We start with a nanobody modelled against an NAD(P)-dependent oxidoreductase from Pseudomonadota. Its long CDR3 loop runs alongside the target's first strand, backbone to backbone, while aromatic framework side chains rest on a helix near the target's C-terminus. All the structures and binding outcomes you will meet are computed, and none is measured.

Here is the target: MRTIVFLGTGASTYIDVEAAERLGIRVRTVRGYGDRTIAEHAFALILASACHIAKMDRELRRGIWETPVGMELAGKRLGVIGTGGTGREVVKIAAAFGMEVVTWSRSAPPEDLPGTRVSLEELLATSDFVPLHLALNDATRGMLGRSQLEQMRPGAMLINVARAALVDEAALIDRLKSGHIAHAALDVFGQEPLPAGHPLTLLDNVTLTSHAAFKTREAMARLLSDGFDLLREDLRAVSRQST

And here is the starting nanobody: QVQLQESGGGLVQAGGSLRLSCAASGGDVEIQQMAWFRQAPGKAREFAAGINWLDDSTDYEDSVKGRFTISRDNAKNTMYLQMNSLKPEDTAVYYCAAFVIEEDKATGELVVYVYWGKGTQVTVSS

A model of the two together, with the target as the first chain:
């Protein structure tokens, strides 16, 4: 009996495909099923941070009534790091909010992508919001270290729905404590589950979600539908070979 | 690990009916979708009918639409296939399949696993 395995993005990064096929396991890659879901979660975090939603929700449950000053997205600069499938969806949403979009990517972005491609240094120095949408590899690990975080415009916000290891966490915590980075919105962490008492949970200028950016009914339905299609294609191909 | 046990196959005359069952057991995994596939002698395994385990939405291959009805019993973790107006072309081994989405602990990526039953023979005589 064969088990057919369908993987998310980057199957070759996480599984030895040749070893799996020698064992009779079919490994297929499904791409893009979560792109819109993750992009929407990134904007949920941006809006929650800009409007202090998580802070007010915590405070109201404790009987504290305060009305902090929020920030409109319109006219603000969004510096999108990474222009793959998720980053492209983020750029599209940003246009609808009337944001000014700049992007950075290692490879040239799709020709029809709105926004202006700039250097990483210019992106960091000029952006009000900096969402991360990069795959983790040896070239991107720690790419936002202490030096890069210090280059961020004073009062900027960092949004990470990609991989925790893209950012130097200790340096990020230092910049949040000083107020140089006004806010961080994080869905991913170096240790998951996030330990009780973790320094990030003690900061008032963070918004935290529990690695949920990929997880919607719609993303899971697309993953299943695409997996079904791949399975049916594979079964038809076996029939042609057998005859 | 999910285990699937089909039952209800057999021999029936054309125009007759059969009801297949697939009981799912084992593991802590949450099934997302189940389906029936069938394999006629000398042919590839093909999709027949599927049911979403969350919202009960169904899908049917055109050749069985209107004759086959897929359903489930949540309490028993069991899927059914009611096969009516059977034709000799429906003769096949019928396989239950369960689709499970799991999070890969090493990467955090979603993975779809397909688990198969051993199959049950349906033979429709003319």
């Amino acid at each position: 009996m064969r088990t057919i395995v369908f993987l998310g993005t980057g199957a070759s990064t996480y599984i030895d495909v040749e070893a799996a096929e020698r064992l009779g396991i079919r490994v297929r890659t499904v791409r893009g099923y979560g792109d819109r879901t993750i992009a929407e979660h990134a904007f949920a975090l941006i809006l929650a941070s800009a409007c202090h939603i998580a802070k007010m929700d915590r405070e109201l449950r404790r009987g504290i009534w305060e009305t902090p000053v929020g920030m409109e997205l319109a006219g603000k600069r969004l510096g999108v790091i990474g222009t793959g499938g998720t980053g492209r969806e983020v750029v599209k949403i940003a246009a609808a909010f009337g944001m000014e979009v700049v992007t950075w990517s290692r490879s040239a972005p799709p020709e029809d992508l709105p926004g202006t491609r700039v250097s990483l240094e210019e992106l960091l120095a000029t952006s009000d919001f900096v969402p991360l949408h990069l795959a983790l590899n040896d070239a991107t690990r720690g790419m936002l270290g202490r030096s890069q975080l210090e280059q961020m415009r004073p009062g900027a916000m960092l949004i990470n729905v990609a991989r925790a290891a893209l950012v130097d966490e200790a340096a990020l915590i230092d910049r949040l404590k000083s107020g140089h980075i006004a806010h961080a919105a994080l869905d991913v962490f170096g240790q998951e589950p996030l330990p009780a008492g973790h320094p990030l949970t003690l900061l008032d200028n963070v918004t935290l979600t529990s690695h949920a950016a990929f997880k919607t009914r719609e993303a899971m339905a697309r993953l299943l539908s695409d997996g079904f299609d791949l399975l049916r294609e594979d079964l038809r191909a076996v029939s042609r070979q057998s005859t | 690990q999910v285990q699937l046990q089909e039952s209800g196959g057999g021999l029936v005359q054309a125009g007759g009916s059969l009801r297949l069952s697939c009981a799912a057991s084992g593991g802590d995994v949450e099934i997302q979708q189940m389906a029936w596939f069938r394999q006629a002698p000398g042919k590839a395994r093909e999709f027949a009918a599927g049911i979403n385990w969350l919202d009960d939405s169904t899908d049917y291959e055109d050749s069985v639409k209107g004759r086959f009805t897929i359903s489930r019993d949540n309490a028993k973790n069991t899927m059914y296939l009611q096969m009516n107006s059977l034709k000799p072309e429906d003769t096949a081994v019928y396989y239950c399949a369960a689709f499970v989405i799991e999070e890969d602990k090493a990467t955090g990526e979603l993975v779809v696993y397909v688990y198969w039953g051993k199959g049950t023979q349906v033979t429709v005589s003319s």

We number each chain sequentially, without an antibody scheme. Mutations are always in the binder, and the partners they touch belong to the target. The baseline is the best design so far.

Our first variant changes glutamine 33 to phenylalanine and phenylalanine 99 to methionine. Gln33, in CDR1, grazes Leu224 on that helix, and Phe99, in CDR3, lies against Phe228 and Leu231. Predicted binding is about the same. Phe33 reaches Leu224 and Phe228, while Met99 meets Gly227 and Phe228 but loses Leu231. A gain may be offsetting a loss, and we keep neither mutation.

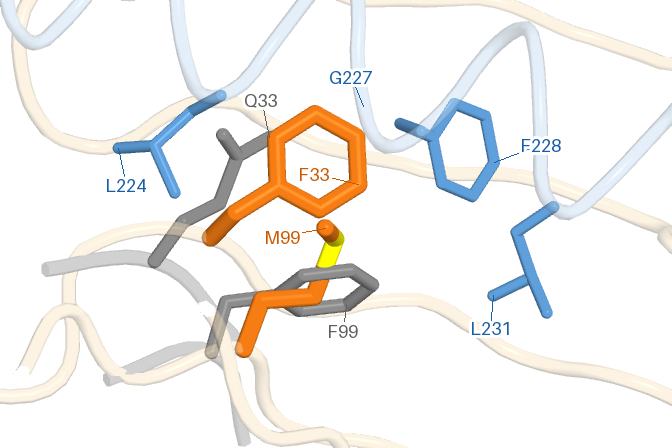
Glutamine 33 to phenylalanine and phenylalanine 99 to methionine beside Leu224, Phe228 and Leu231, with old side chains gray, new ones orange and target residues blue. Throughout, dashed lines are the polar contacts of just the one model drawn; the text goes by what most predictions agree on, which may be fewer bonds.

Now take valine 111 to isoleucine with valine 112 to tryptophan, both in CDR3. Val111 touches Leu7, while Val112 pairs with the backbone of Phe6 and nestles against Phe6 and Leu223. This variant ranks lower and cannot be placed reliably. Tryptophan may be too bulky between strand and helix, though isoleucine could contribute.

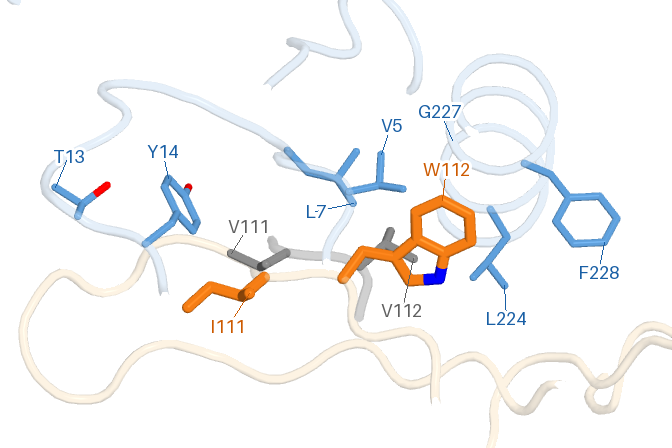
Valine 111 to isoleucine and valine 112 to tryptophan, with target Val5, Leu7, Leu224 and Phe228.

What about alanine 35 to asparagine with leucine 110 to alanine? Ala35, in CDR1, has no steady partner. Leu110, in CDR3, contacts Tyr33, Phe214 and Leu223 and hydrogen-bonds to Gly8, backbone to backbone. The ranking hardly moves, so the baseline stays. Asn35 just brushes Phe228, and Ala110 keeps the backbone bond and Phe214, which may be enough.

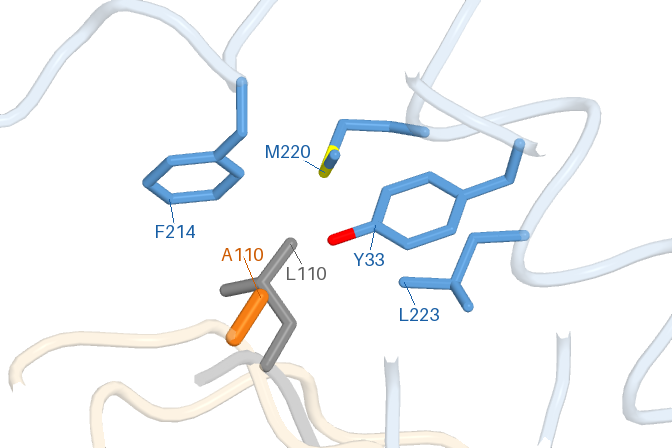
Leucine 110 to alanine, with target Tyr33, Phe214 and Leu223.

Next come isoleucine 101 to valine and glutamate 109 to tyrosine, in CDR3. Ile101 sits on Met220 and Leu224, while Glu109 hydrogen-bonds to the Thr9 backbone and forms a salt bridge with Arg163. The pair is predicted to weaken binding. No dependable pose emerges, but tyrosine cannot supply that bridge and valine offers less hydrophobic surface, so either might matter.

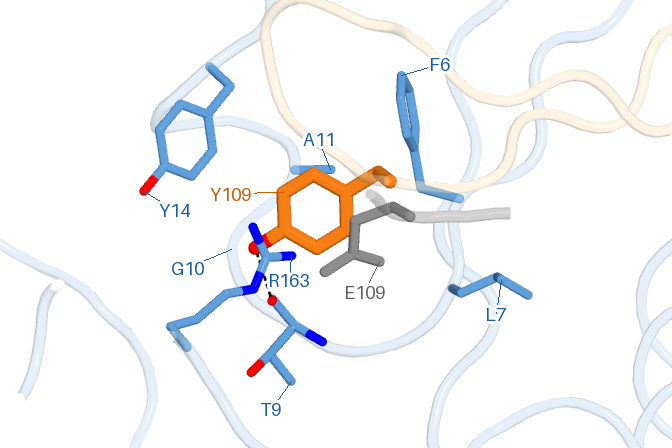
Glutamate 109 to tyrosine, with target Thr9, Tyr14 and Arg163.

Glutamate 103 to alanine trims a CDR3 side chain that leans on Phe214. This variant ranks level with the baseline and is set aside. Ala103 has no steady contact, and the pose shifts, bringing binder Gln32 onto Met220 and taking Glu109 off Thr9. The glutamate at 103 seems dispensable.

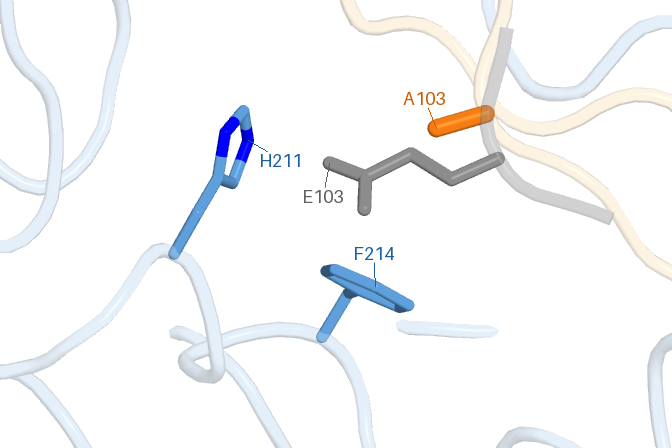
Glutamate 103 to alanine, with target His211 and Phe214.

Consider phenylalanine 99 to leucine with leucine 110 to isoleucine. Recall that Phe99 covers Phe228 and Leu231, and Leu110 meets Tyr33, Phe214 and Leu223. Predicted binding is weaker, and the placement is uncertain. Both replacements are hydrophobic, so shape may be the issue, through the lost ring or the branch near the backbone.

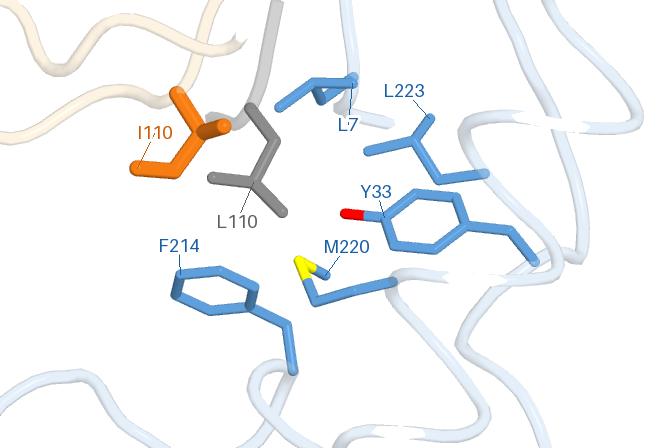
Leucine 110 to isoleucine, with target Tyr33, Phe214 and Leu223.

Farther along CDR3, tyrosine 113 to threonine replaces a ring resting on Val5. Predicted binding is essentially unchanged, and we keep the baseline. Thr113 touches Arg2 instead, suggesting that the ring is not essential.

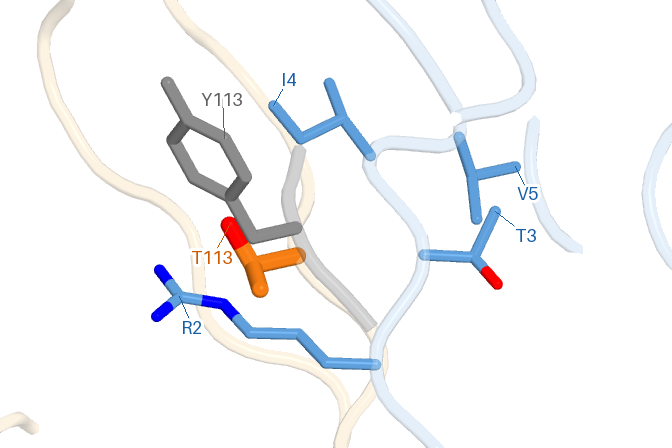
Tyrosine 113 to threonine, with target Arg2 and Val5.

Another variant combines glutamine 33 to tryptophan with glutamate 109 to serine. Gln33 only skims Leu224, whereas Glu109 holds Thr9 and Arg163. It ranks lower, with no trustworthy pose. Losing the salt bridge is again plausible, but so is crowding by tryptophan.

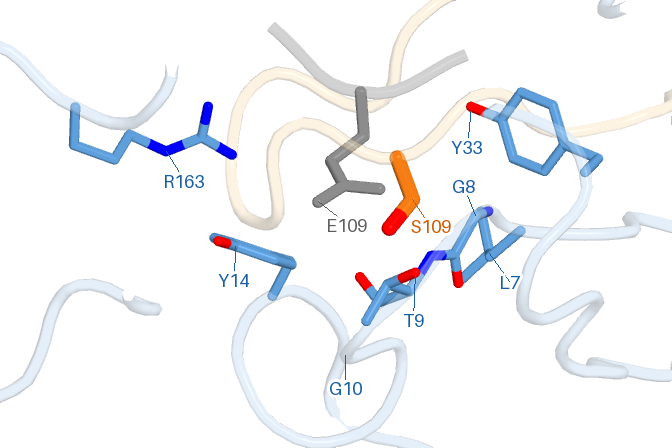
Glutamate 109 to serine, laid onto the earlier design's pose, with target Thr9 and Arg163.

Now we change glutamine 33 to methionine alone, at that same glancing contact with Leu224. This is predicted to strengthen binding, and Met33 enters the baseline. It lies against Leu224 and Phe228, where a flexible nonpolar chain probably suits better than an amide. Elsewhere, binder Asp59 and Glu61 gain salt bridges to Arg232 and Arg236 respectively, while some framework packing is lost.

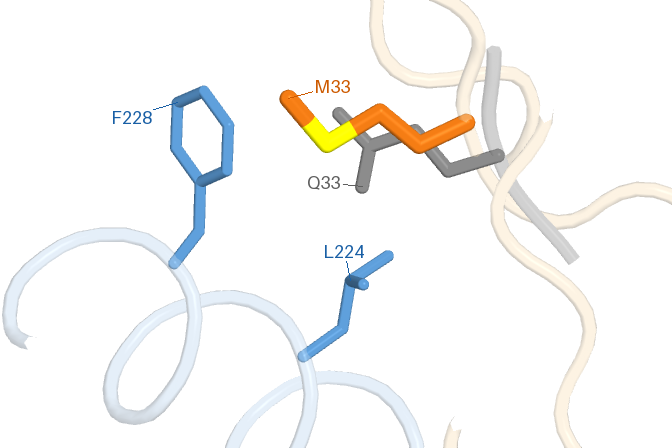
Glutamine 33 to methionine, with target Leu224 and Phe228.

From there, we try leucine 110 to serine. In this baseline, Leu110 contacts Phe214 and Leu223. Predicted binding is far weaker. Ser110 makes a backbone hydrogen bond with Gly8 but gives up the packing, and Met33 loses Leu224. Since alanine is tolerated in an earlier pairing, the likely trouble is polarity in a greasy spot, more than size.

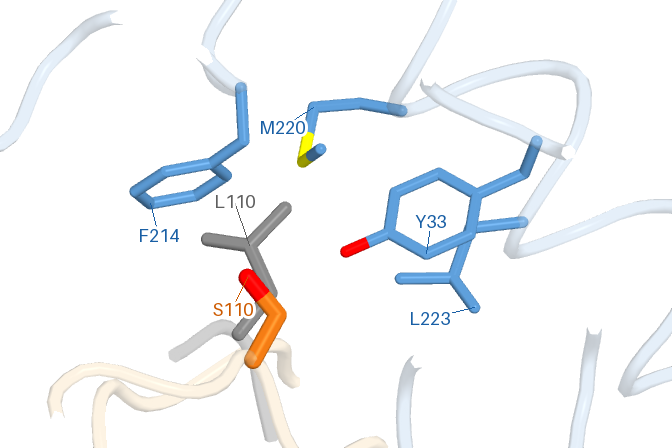
Leucine 110 to serine, with target Phe214, Met220 and Leu223.

Then we have glycine 108 to arginine with leucine 110 to proline. Gly108, in CDR3, scarcely reaches His211 and Phe214, and Leu110 still rests on Phe214 and Leu223. The variant ranks higher, and both mutations carry forward. Arg108 forms a salt bridge with Glu192 and leans on His211, Pro110 fits among Tyr33, Phe214, Met220 and Leu223, and Glu109 regains its bridge to Arg163. Charge pairing and a stiffer, nonpolar residue could each help, but we cannot separate them.

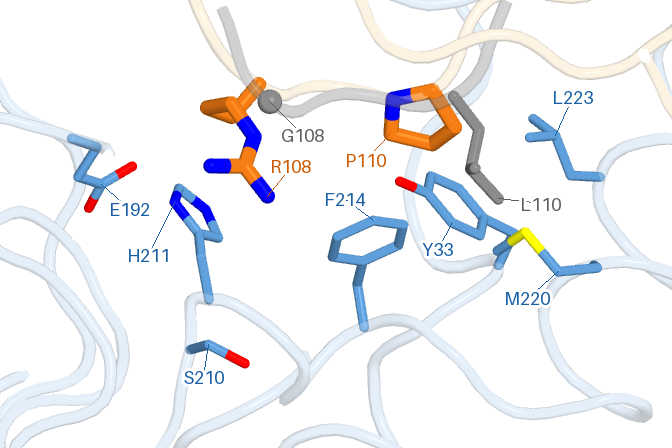
Glycine 108 to arginine and leucine 110 to proline, with target Tyr33, Glu192, His211 and Phe214.

Suppose we change arginine 108 to proline and valine 112 to threonine. Arg108 engages Glu192 and His211, and Val112 now sits on Leu223 and Leu224. This ranks far lower, and the pose is unresolved. Proline removes the charge and threonine brings a hydroxyl to the leucines, so both are suspects.

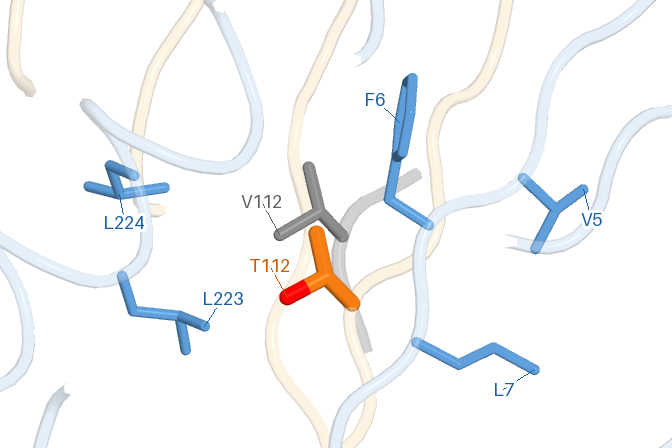
Valine 112 to threonine, with target Phe6, Leu223 and Leu224.

Alanine 106 to glutamate alters a CDR3 position with no regular partner. It makes little difference to predicted binding, and the baseline stands. Glu106 finds no partner either, presumably facing solvent.

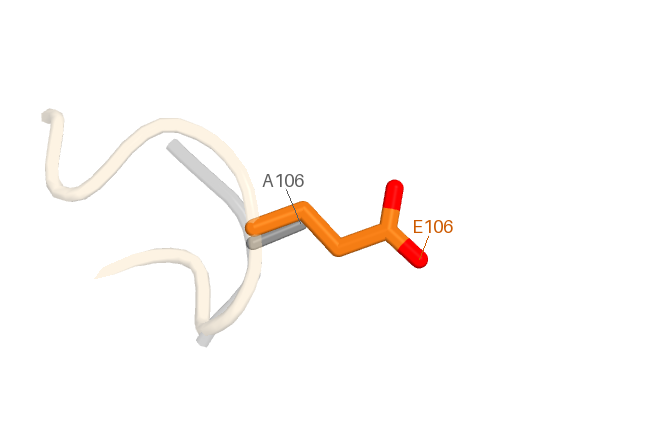
Alanine 106 to glutamate, with no target residue near enough to draw.

We turn to phenylalanine 99 to aspartate with valine 114 to leucine. Phe99 now spans Leu224, Phe228 and Leu231, while Val114, in CDR3, pairs with the Thr3 backbone. These mutations are predicted to weaken binding sharply, leaving no reliable pose. A charge against that hydrophobic helix face is probably costly, although the leucine is not tested separately.

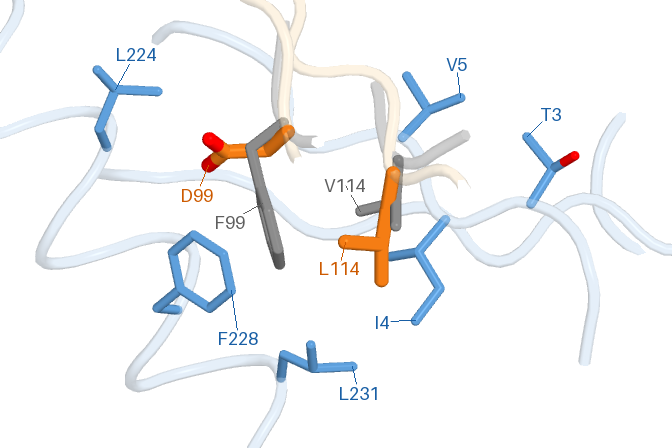
Phenylalanine 99 to aspartate and valine 114 to leucine, with target Thr3, Leu224, Phe228 and Leu231.

Now take serine 57 to threonine, in CDR2, with glutamate 103 to leucine. Neither old residue touches the target steadily in this baseline. Predicted binding is stronger, and we keep both. Thr57 still lacks a partner, but Leu103 settles on His211 and Phe214. Arg108 leaves His211 and hydrogen-bonds to the backbones of Phe189 and Gly190, while Pro110 loses Leu223. With alanine at 103 making no difference earlier, added packing seems a likelier explanation than charge removal, though Thr57 may contribute.

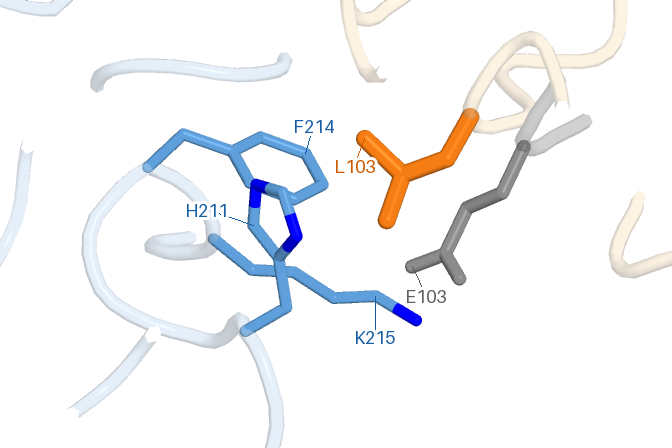
Glutamate 103 to leucine, with target His211, Phe214 and Lys215.

That gives us our best design, which carries Met33, Thr57, Leu103, Arg108 and Pro110. It ranks far higher than the start, and its interface is confidently predicted.

Here is its sequence: QVQLQESGGGLVQAGGSLRLSCAASGGDVEIQMMAWFRQAPGKAREFAAGINWLDDTTDYEDSVKGRFTISRDNAKNTMYLQMNSLKPEDTAVYYCAAFVIELDKATREPVVYVYWGKGTQVTVSS

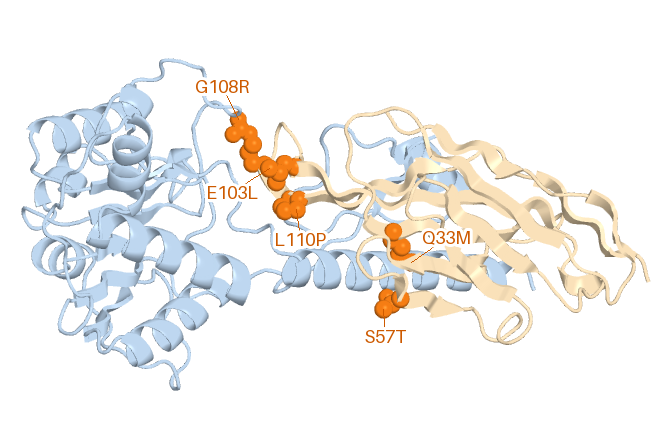
The final complex, with the target pale blue, the binder pale orange and side chains that differ from the start as orange spheres.

So what does this target want? The predictions favor nonpolar cover for its helix from Met220 to Leu235, supplied by binder Met33, Phe99 and Ile101 with framework Phe37 and Phe47. They favor nonpolar residues at target Phe214 too, here Leu103 and Pro110, and a compact Val112 where CDR3 follows the first strand. Around that core, the favored design matches charges: binder Arg108 with Glu192, Glu109 with Arg163, Asp59 with Arg232, and Glu61 with Arg232 and Arg236. Binder positions 106 and 113 appear tolerant. The clearest thing to avoid is a polar serine at 110. Less certainly, because the mutations come in pairs, the predictions also disfavor charge at 99, bulk or polarity at 112, and removing the charges at 108 and 109.